Researcher: The target is a LytTR family DNA-binding domain-containing protein from Clostridioides difficile.

Target sequence: MNVKNYVDRIKIDSITYIETDRPNILIYTHDDMYITKMSISKIEKILNEYGFFRCHNSYIVNLKLVESMSGSTVIVDGKSIPIS

Starting nanobody, numbered sequentially along the chain: QVQLQESGGGLVQAGGSLRLSCAVSGSVDNILGMGWYRQAPGKQREFVASIIETDRTRYRDSVKGRFTISRDNAKNTVYLQMNSLKPEDTAVYYCNAKIQASSDYDLGERYWGQGTQVTVSS

A model of the two together, with the target as the first chain:
């Protein structure tokens, strides 16, 4: 029985938002989700030059994909993300 | 090396139910989560559900309330209970294991099963 095993690379432009889910960090695209032990601060540093913004201690959003912003939240891919 | 084997697919009428299983074997250390994905002909593979090591679950909006992901750690098996099936749920369903990345530029490592066909007739 053959099982294919690949290390996937994420297309940075496809990332919608990132959230903390201790002890892990969850990285979302529209149709996908990734899990990593990398700290949110390190992810913030890596993604800063690509138009991402840490809008909350527990969240990073792709500013290119923000649909709306109101009060203390932003909407990305239909998801309501808090702003601190 | 992680091996994933899906089972439980088949033909079912709309409104019916199926339970998919994903047996995990091999080197299971550092699995951070398990998920189910599906791919219909001519479409990209899409996320369906996940369960992470803290037992928190996530679902695609179109399956919320109809599908339930669960796991049995004693059997190293993850399940997808699919209720109220619709023709648009027709796809090959893939199990997926999410492994901690070894590099700062690899935000995720994932292993895939070979898939199981689910066909929902009207």
């Amino acid at each position: 029985m053959n099982v294919k095993n690949y290390v996937d690379r994420i297309k940075i432009d496809s990332i919608t938002y990132i959230e903390t889910d201790r002890p892990n960090i969850l990285i979302y695209t529209h149709d996908d989700m990734y899990i990593t032990k990398m700290s949110i601060s390190k992810i913030e540093k890596i993604l800063n030059e690509y138009g991402f913004f840490r809008c909350h201690n527990s969240y990073i959003v792709n500013l290119k994909l923000v649909e709306s912003m109101s009060g203390s939240t932003v909407i990305v891919d239909g998801k309501s993300i808090p702003i601190s | 090396q992680v091996q994933l084997q899906e089972s439980g697919g088949g033909l079912v009428q709309a409104g019916g139910s199926l339970r998919l299983s994903c047996a995990v074997s091999g080197s299971v250390d550092n699995i951070l989560g398990m998920g189910w994905y599906r791919q219909a002909p001519g479409k990209q593979r899409e996320f369906v559900a996940s369960i992470i090591e803290t037992d928190r679950t996530r679902y695609r909006d179109s399956v919320k309330g109809r599908f339930t992901i669960s796991r049995d750690n004693a059997k190293n098996t993850v399940y997808l209970q699919m209720n109220s099936l619709k023709p648009e749920d027709t796809a090959v369903y893939y199990c997926n294991a999410k492994i901690q990345a070894s590099s700062d530029y690899d935000l995720g490592e994932r292993y895939w099963g070979q898939g199981t066909q689910v066909t929902v007739s009207s």

Modeller: All structures and binding outcomes here are computed, and none has been checked by experiment.

Researcher: The first candidate changes the binder's Gly33 to Arg in CDR1 and Asp104 to Glu in CDR3. Gly33 grazes target Ile35, and Asp104 forms a salt bridge with target Lys42. Tell me what this does to predicted affinity.

Modeller: Lowers it. Glu104 keeps the bridge and Arg33 adds one to target Asp32, but the framework loses a backbone hydrogen bond to target Asp31, and binder Arg58 loses its bridge to target Glu19. Replacing a tiny glycine may disturb how the binder sits.

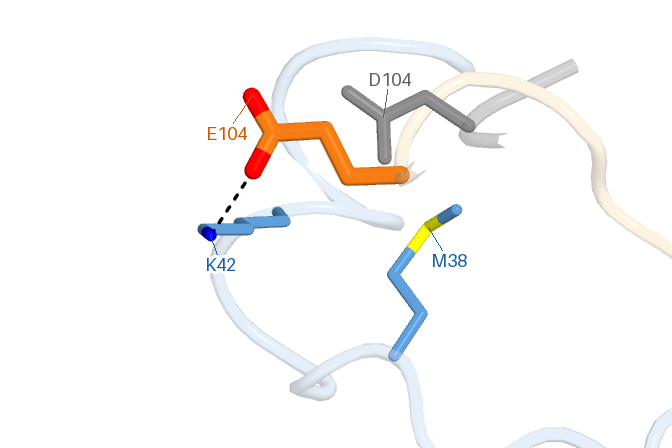
Asp104 to Glu beside target Met38 and Lys42, with the old side chain gray, the new one orange and target residues blue. Here and below, any dashes link polar atoms that lie close in one sampled model; only those that persist from model to model count as bonds in the text.

Researcher: In CDR3, take Asp106 to Thr, Leu107 to Phe and Tyr111 to Phe. Asp106 touches target Val7, Leu107 rests on target Ile10, Ile27 and Met38, and Tyr111 has no lasting contact. What happens to predicted affinity?

Modeller: It stays about level. Phe107 reaches further hydrophobic residues, including target Ile43 and Leu47, while Thr106 meets target Arg9 and Phe111 target Val7. Framework bonds to target Asp31 disappear, perhaps cancelling the gain.

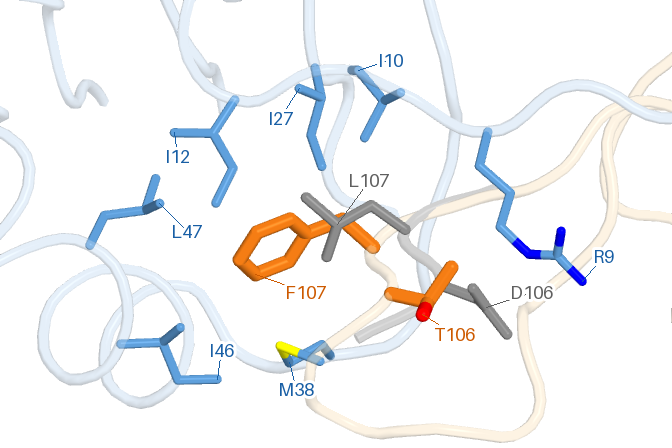
Leu107 to Phe and Asp106 to Thr, with target Arg9, Ile10, Ile27, Met38 and Leu47.

Researcher: In which direction do Asp106 to Ser and Tyr111 to Gln push modelled binding? Of the old pair, only Asp106 contacts the target, at Val7.

Modeller: Nowhere, really. Ser106 only brushes the target and Gln111 makes no steady contact, so neither original side chain seems to contribute much.

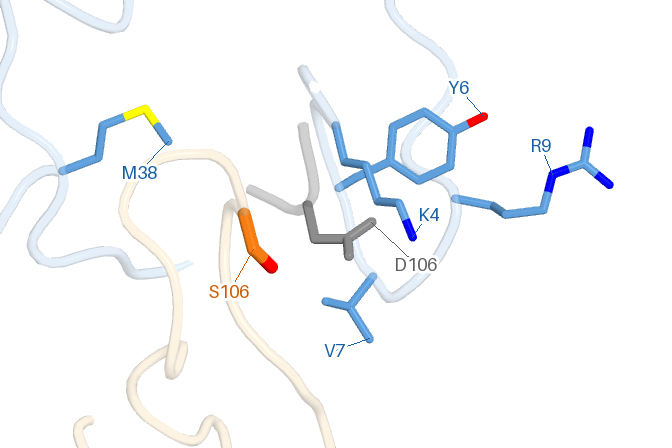
Asp106 to Ser, near target Tyr6, Val7, Arg9 and Met38.

Researcher: Now Gly33 to Arg comes with Ser50 to Asp in CDR2. The old residues lightly touch target Ile35 and Met33, respectively. Is the target predicted to be bound less tightly?

Modeller: Yes, less tightly. Arg33 again pairs with target Asp32, and the framework again loses its backbone bond to target Asp31. Asp50 puts a charge beside the nonpolar target Met33 for no evident return. Arg33 is suspect, though it never appears alone.

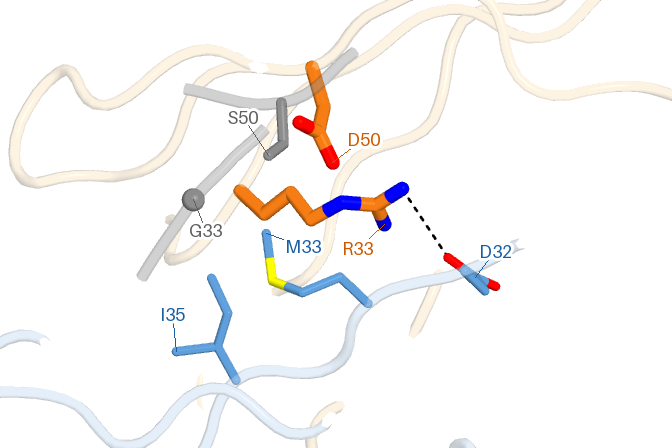
Gly33 to Arg and Ser50 to Asp, with target Asp32, Met33 and Ile35.

Researcher: Asp104 to Tyr and Asp106 to Tyr replace the residues touching target Lys42 and Val7. Tell me plainly whether that helps or harms predicted binding.

Modeller: Neither, really. Tyr104 lies against target Lys42 and Ile46, and Tyr106 against target Arg9. Aromatic packing may make up for the lost salt bridge. We still have the starting sequence as the working design.

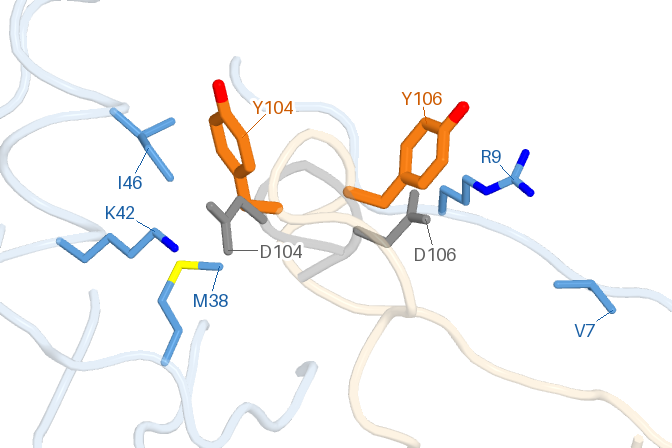
Asp104 to Tyr and Asp106 to Tyr, with target Val7, Arg9, Lys42 and Ile46.

Researcher: What's the likely effect of Glu53 to Asn in CDR2 with Gly108 to Ala in CDR3? Glu53 hydrogen-bonds to target Asn24 and bridges to target Lys37, while Gly108 skims target Asp8.

Modeller: Likely a large gain in binding, and this becomes the working design. The binder shifts on the target. Asn53 keeps the bond to target Asn24 without the bridge. Ala108 packs against target Ile35 and pairs backbone to backbone with it, and binder Asp104 gains a backbone bond to target Thr36. Alanine is less flexible than glycine and may steady the loop along this target strand, but either change could be responsible.

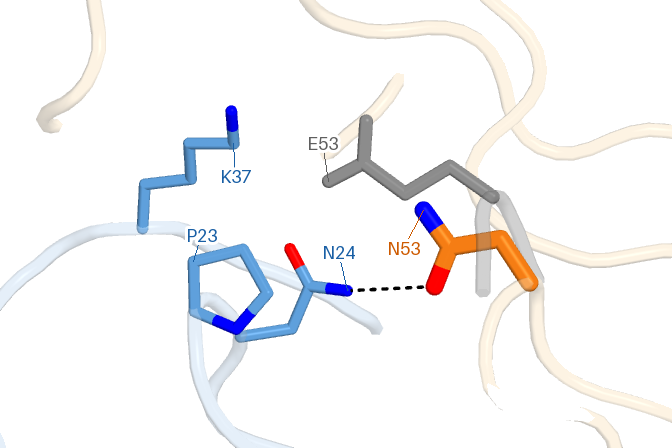
Glu53 to Asn, with target Pro23, Asn24 and Lys37.

Researcher: From there, take Arg56 to Tyr in CDR2, Tyr105 to Trp and Asp106 to His. Arg56 bridges to target Glu19. Tyr105 touches target Met1, Tyr6, Met38 and Lys42, and Asp106 bonds to target Asn5 and Thr36. Tell me what happens to computed affinity.

Modeller: It falls. The binder moves again, with Trp105 among target Ile12, Ile27 and Ile43, and His106 against target Arg9. Tyr56 offers target Glu19 only a hydrogen bond, and binder Asn53 and Thr54 lose their bonds to target Asn24 and Asp21. The new hydrophobic contact apparently cannot repay those CDR2 losses.

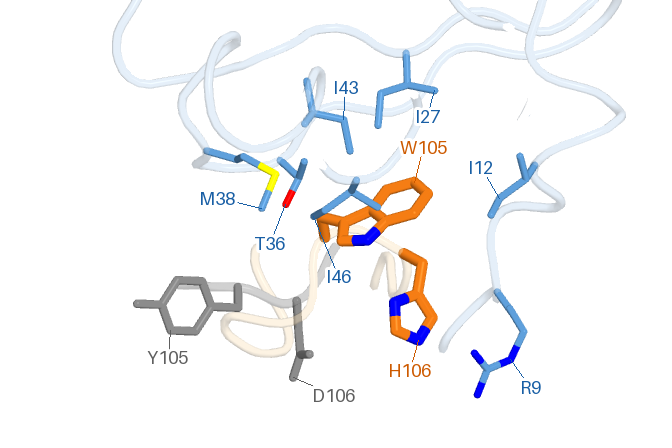
Tyr105 to Trp and Asp106 to His, with the old binder laid onto the new pose, near target Arg9, Ile12, Ile27 and Ile43.

Researcher: What do Lys98 to Gln and Tyr105 to Asp, both in CDR3, do to predicted affinity? Lys98 lies on target Met33 and Ile35, and Tyr105's contacts include a hydrogen bond to target Lys42.

Modeller: They raise it, and both enter the working design. Gln98 hydrogen-bonds to the target backbone at Met33 and Ile35, and Asp105 forms a salt bridge with target Lys42. A neutral amide, able to donate and accept bonds, plausibly suits an exposed strand, while the acid complements the lysine. Their shares can't be separated.

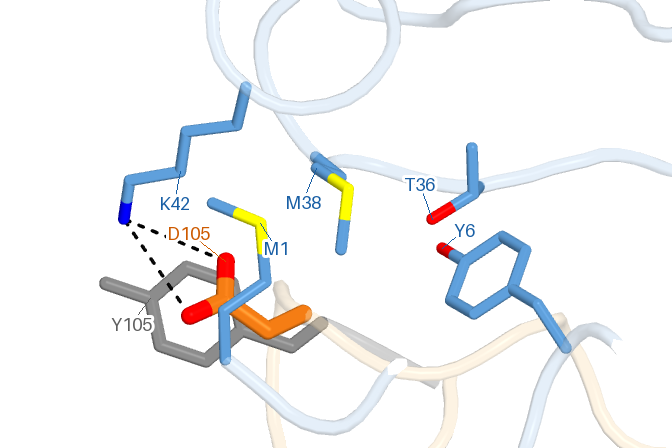
Tyr105 to Asp, with target Tyr6, Met38 and Lys42.

Researcher: Which way do Arg56 to Asn and, in CDR3, Gln100 to Trp push modelled binding? Arg56 pairs with target Glu19, and Gln100 leans on target Lys37.

Modeller: Steeply downward. Trp100 spreads over target Ile35, Thr36 and Lys37. Asn56 bonds to target Asp21, but the Glu19 bridge goes, along with the hydrogen bonds from binder Asn53 and Thr54. A short neutral residue at 56 may leave CDR2 poorly anchored, though the tryptophan could also contribute.

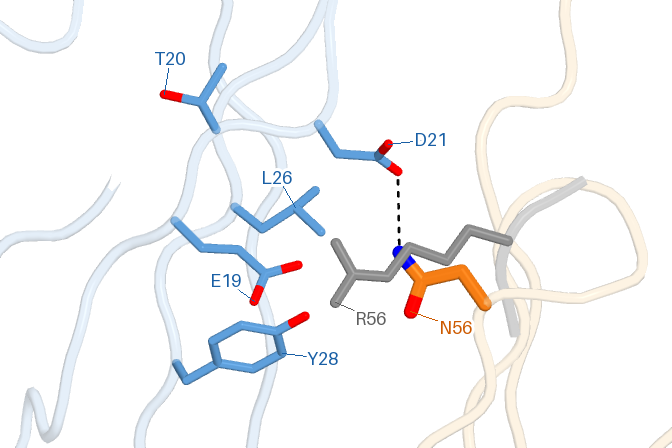
Arg56 to Asn, with target Glu19, Asp21 and Leu26.

Researcher: Consider Gly33 to Ile, Ile52 to Val in CDR2, and Asp106 to Trp. Gly33 grazes target Ile35, Ile52 rests on target Asp21 and Leu26, and Asp106 makes a backbone bond to target Thr36. Is looser binding expected?

Modeller: Yes, much looser. Ile33 meets target Ile35 and Trp106 reaches the hydrophobic patch around target Ile27 and Ile43. However, the shorter Val52 makes only faint contact, and binder Arg60 loses its bridge to target Asp31. Bulk at 33 or 106 may unseat the rest.

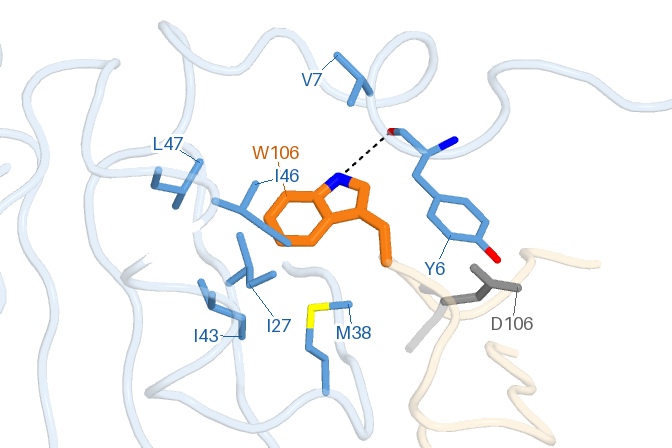
Asp106 to Trp, with target Ile27, Ile43, Ile46 and Leu47.

Researcher: Take Thr54 to Glu, Asp105 to Met and Asp106 to Gln. The old residues bond to target Asp21, Lys42 and Thr36, respectively. Does this help or harm predicted binding?

Modeller: Harms. Gln106 keeps the backbone bond, but Met105 merely packs against target Lys42. Glu54 loses steady contact, possibly repelled by target Asp21, and binder Asn53 and Arg56 lose their polar links too.

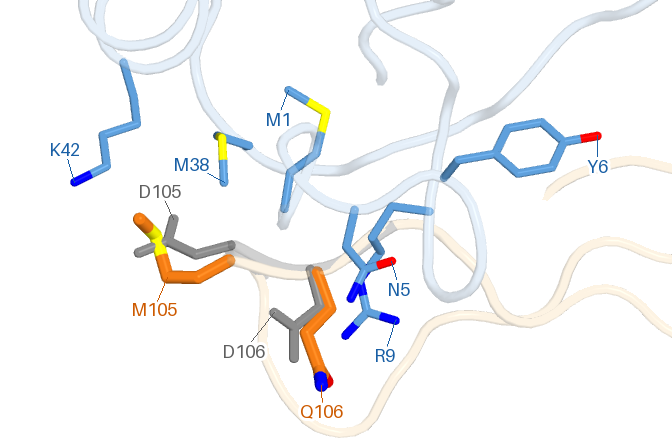
Asp105 to Met and Asp106 to Gln, with target Tyr6, Met38 and Lys42.

Researcher: What's the likely effect of Arg56 to Lys, Arg58 to Val and Glu109 to Asp? Arg56 bridges to target Glu19. Arg58, also in CDR2, lies on target Tyr28 near target Lys79, and Glu109 in CDR3 brushes target Arg9.

Modeller: Likely a gain in binding, so all three join the working design. Lys56 keeps the bridge and adds packing against target Asp21 and Leu26. Val58 still touches target Tyr28, without putting a positive charge near target Lys79. Asp109 remains peripheral. Better packing and less repulsion are plausible reasons, though no change is isolated.

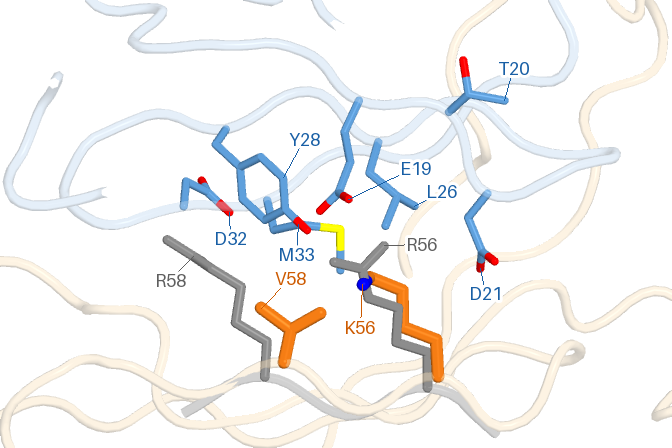
Arg56 to Lys and Arg58 to Val, with target Glu19, Asp21, Leu26 and Tyr28.

Researcher: Now Ser50 to Ile, Lys56 to Ile and Gln98 to Phe. Ser50 skims target Met33, Lys56 pairs with target Glu19, and Gln98 bonds to the target backbone. Tell me what this does to predicted affinity.

Modeller: Lowers it sharply. Ile50 touches target Met33, Ile56 target Asp21 and Leu26, and Phe98 target Ile35. These nonpolar side chains can supply neither the salt bridge nor the hydrogen bonds, which probably explains the drop.

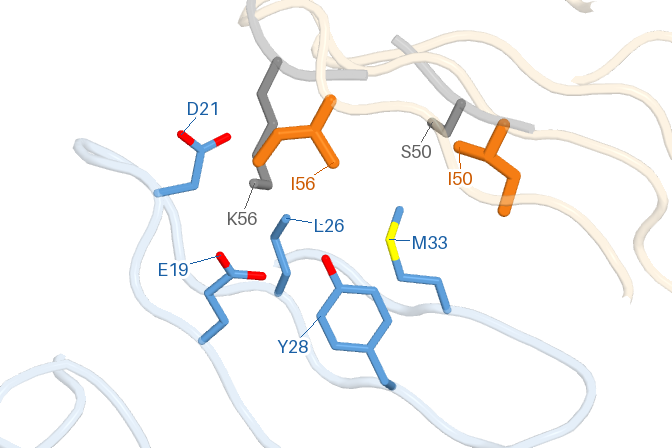
Lys56 to Ile and Ser50 to Ile, with target Glu19, Asp21, Leu26 and Met33.

Researcher: What about Ser50 to Met, Asp106 to Glu and Leu107 to Ala? Ser50 is just within reach of target Met33, Asp106 bonds to target Thr36, and Leu107 now packs against target Tyr6, Arg9, Ile10 and Tyr34.

Modeller: They leave predicted affinity much as it is. Met50 rests on target Met33, Glu106 keeps the backbone bond, and Ala107 gives up most of its packing. Either leucine matters little here or the methionine compensates.

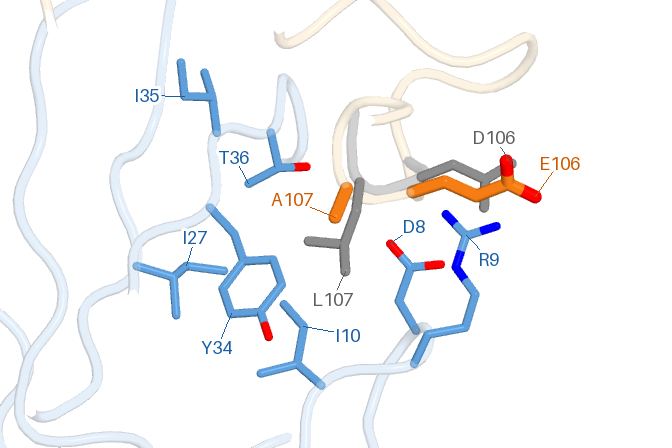
Leu107 to Ala and Asp106 to Glu, with target Arg9, Ile10, Tyr34 and Thr36.

Researcher: In which direction do Leu32 to Tyr in CDR1 and Leu107 to Glu push modelled binding? Leu32 touches target Ile35 and Lys37, and Leu107 sits by target Tyr6, Arg9, Ile10 and Tyr34.

Modeller: It stays put. Tyr32 adds contact with target Thr36, and Glu107 trades some packing for a bridge to target Arg9, while binder Asp104 loses its backbone bonds. The exchanges seem to balance.

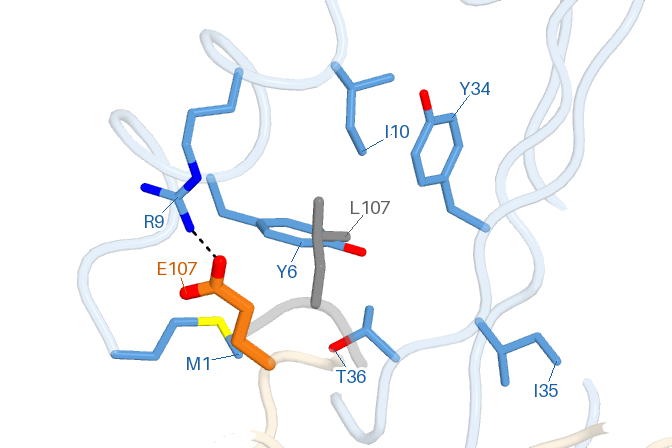
Leu107 to Glu, with target Tyr6, Arg9, Ile10 and Tyr34.

Researcher: Is the target predicted to be bound less tightly after Ile52 to Phe and Arg110 to Lys? Ile52 touches target Leu26, while Arg110 in CDR3 bridges to target Asp32 and lies on target Tyr34.

Modeller: No, about equally tightly. Phe52 extends to target Met33 and Ile35, and Lys110 preserves both contacts and bonds to the backbone of target Met33. Each keeps its predecessor's chemical role, though the contacts don't explain why the extras bring no gain.

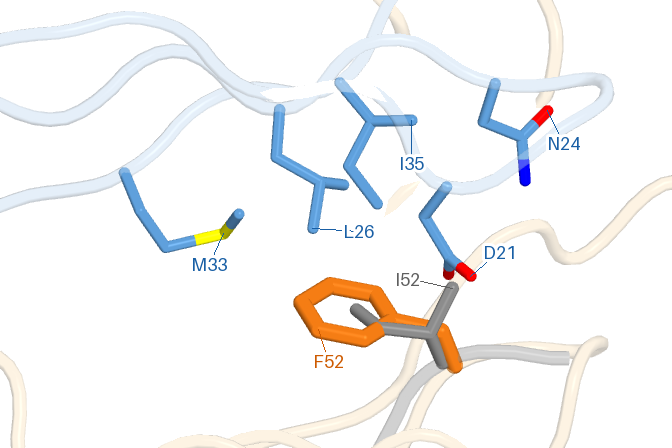
Ile52 to Phe, with target Leu26, Met33 and Ile35.

Researcher: Which design comes out best overall?

Modeller: The working design carrying Glu53 to Asn, Arg56 to Lys, Arg58 to Val, Lys98 to Gln, Tyr105 to Asp, Gly108 to Ala and Glu109 to Asp. It is predicted to bind far better than the start, with a confidently modelled interface.

Final sequence: QVQLQESGGGLVQAGGSLRLSCAVSGSVDNILGMGWYRQAPGKQREFVASIINTDKTVYRDSVKGRFTISRDNAKNTVYLQMNSLKPEDTAVYYCNAQIQASSDDDLADRYWGQGTQVTVSS

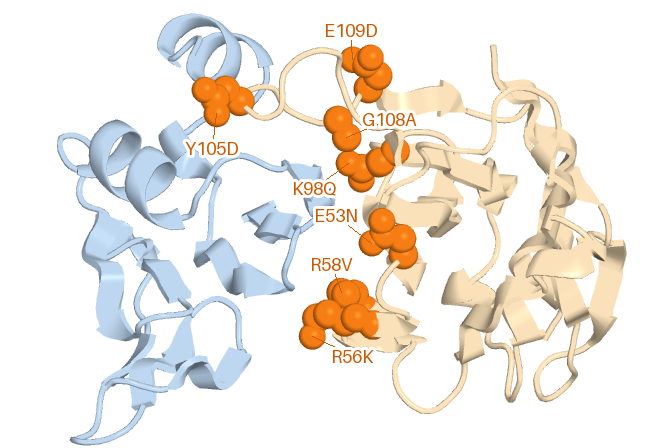
The final complex, with the target pale blue, the binder pale orange and side chains that differ from the start as orange spheres.

Researcher: So what does this target want from a binder?

Modeller: The predictions favor a CDR3 that hydrogen-bonds along the target backbone from Met33 to Met38, with an amide at binder position 98 and a small alanine at 108. They favor an acid at 105 facing target Lys42 and a positive residue at 110 facing target Asp32.

In CDR2, they favor a long positive side chain at 56 for target Glu19, small neutral hydrogen-bonders at 53 and 54 for target Asn24 and Asp21, and nonpolar residues at 52 and 58 for target Leu26 and Tyr28. Framework residues Tyr37, Phe47, Arg60 and Asp61 complete the interface at target Asp31 to Met33 and Lys79. Binder positions 106 and 107 accept several substitutions.

Since the changes come in groups, the warnings are inferences. The predictions argue against bulk at binder position 33, an acid at 54, losing the charge at 56, and trading polar links for hydrophobic contact, including tryptophans reaching toward target Ile27 and Ile43.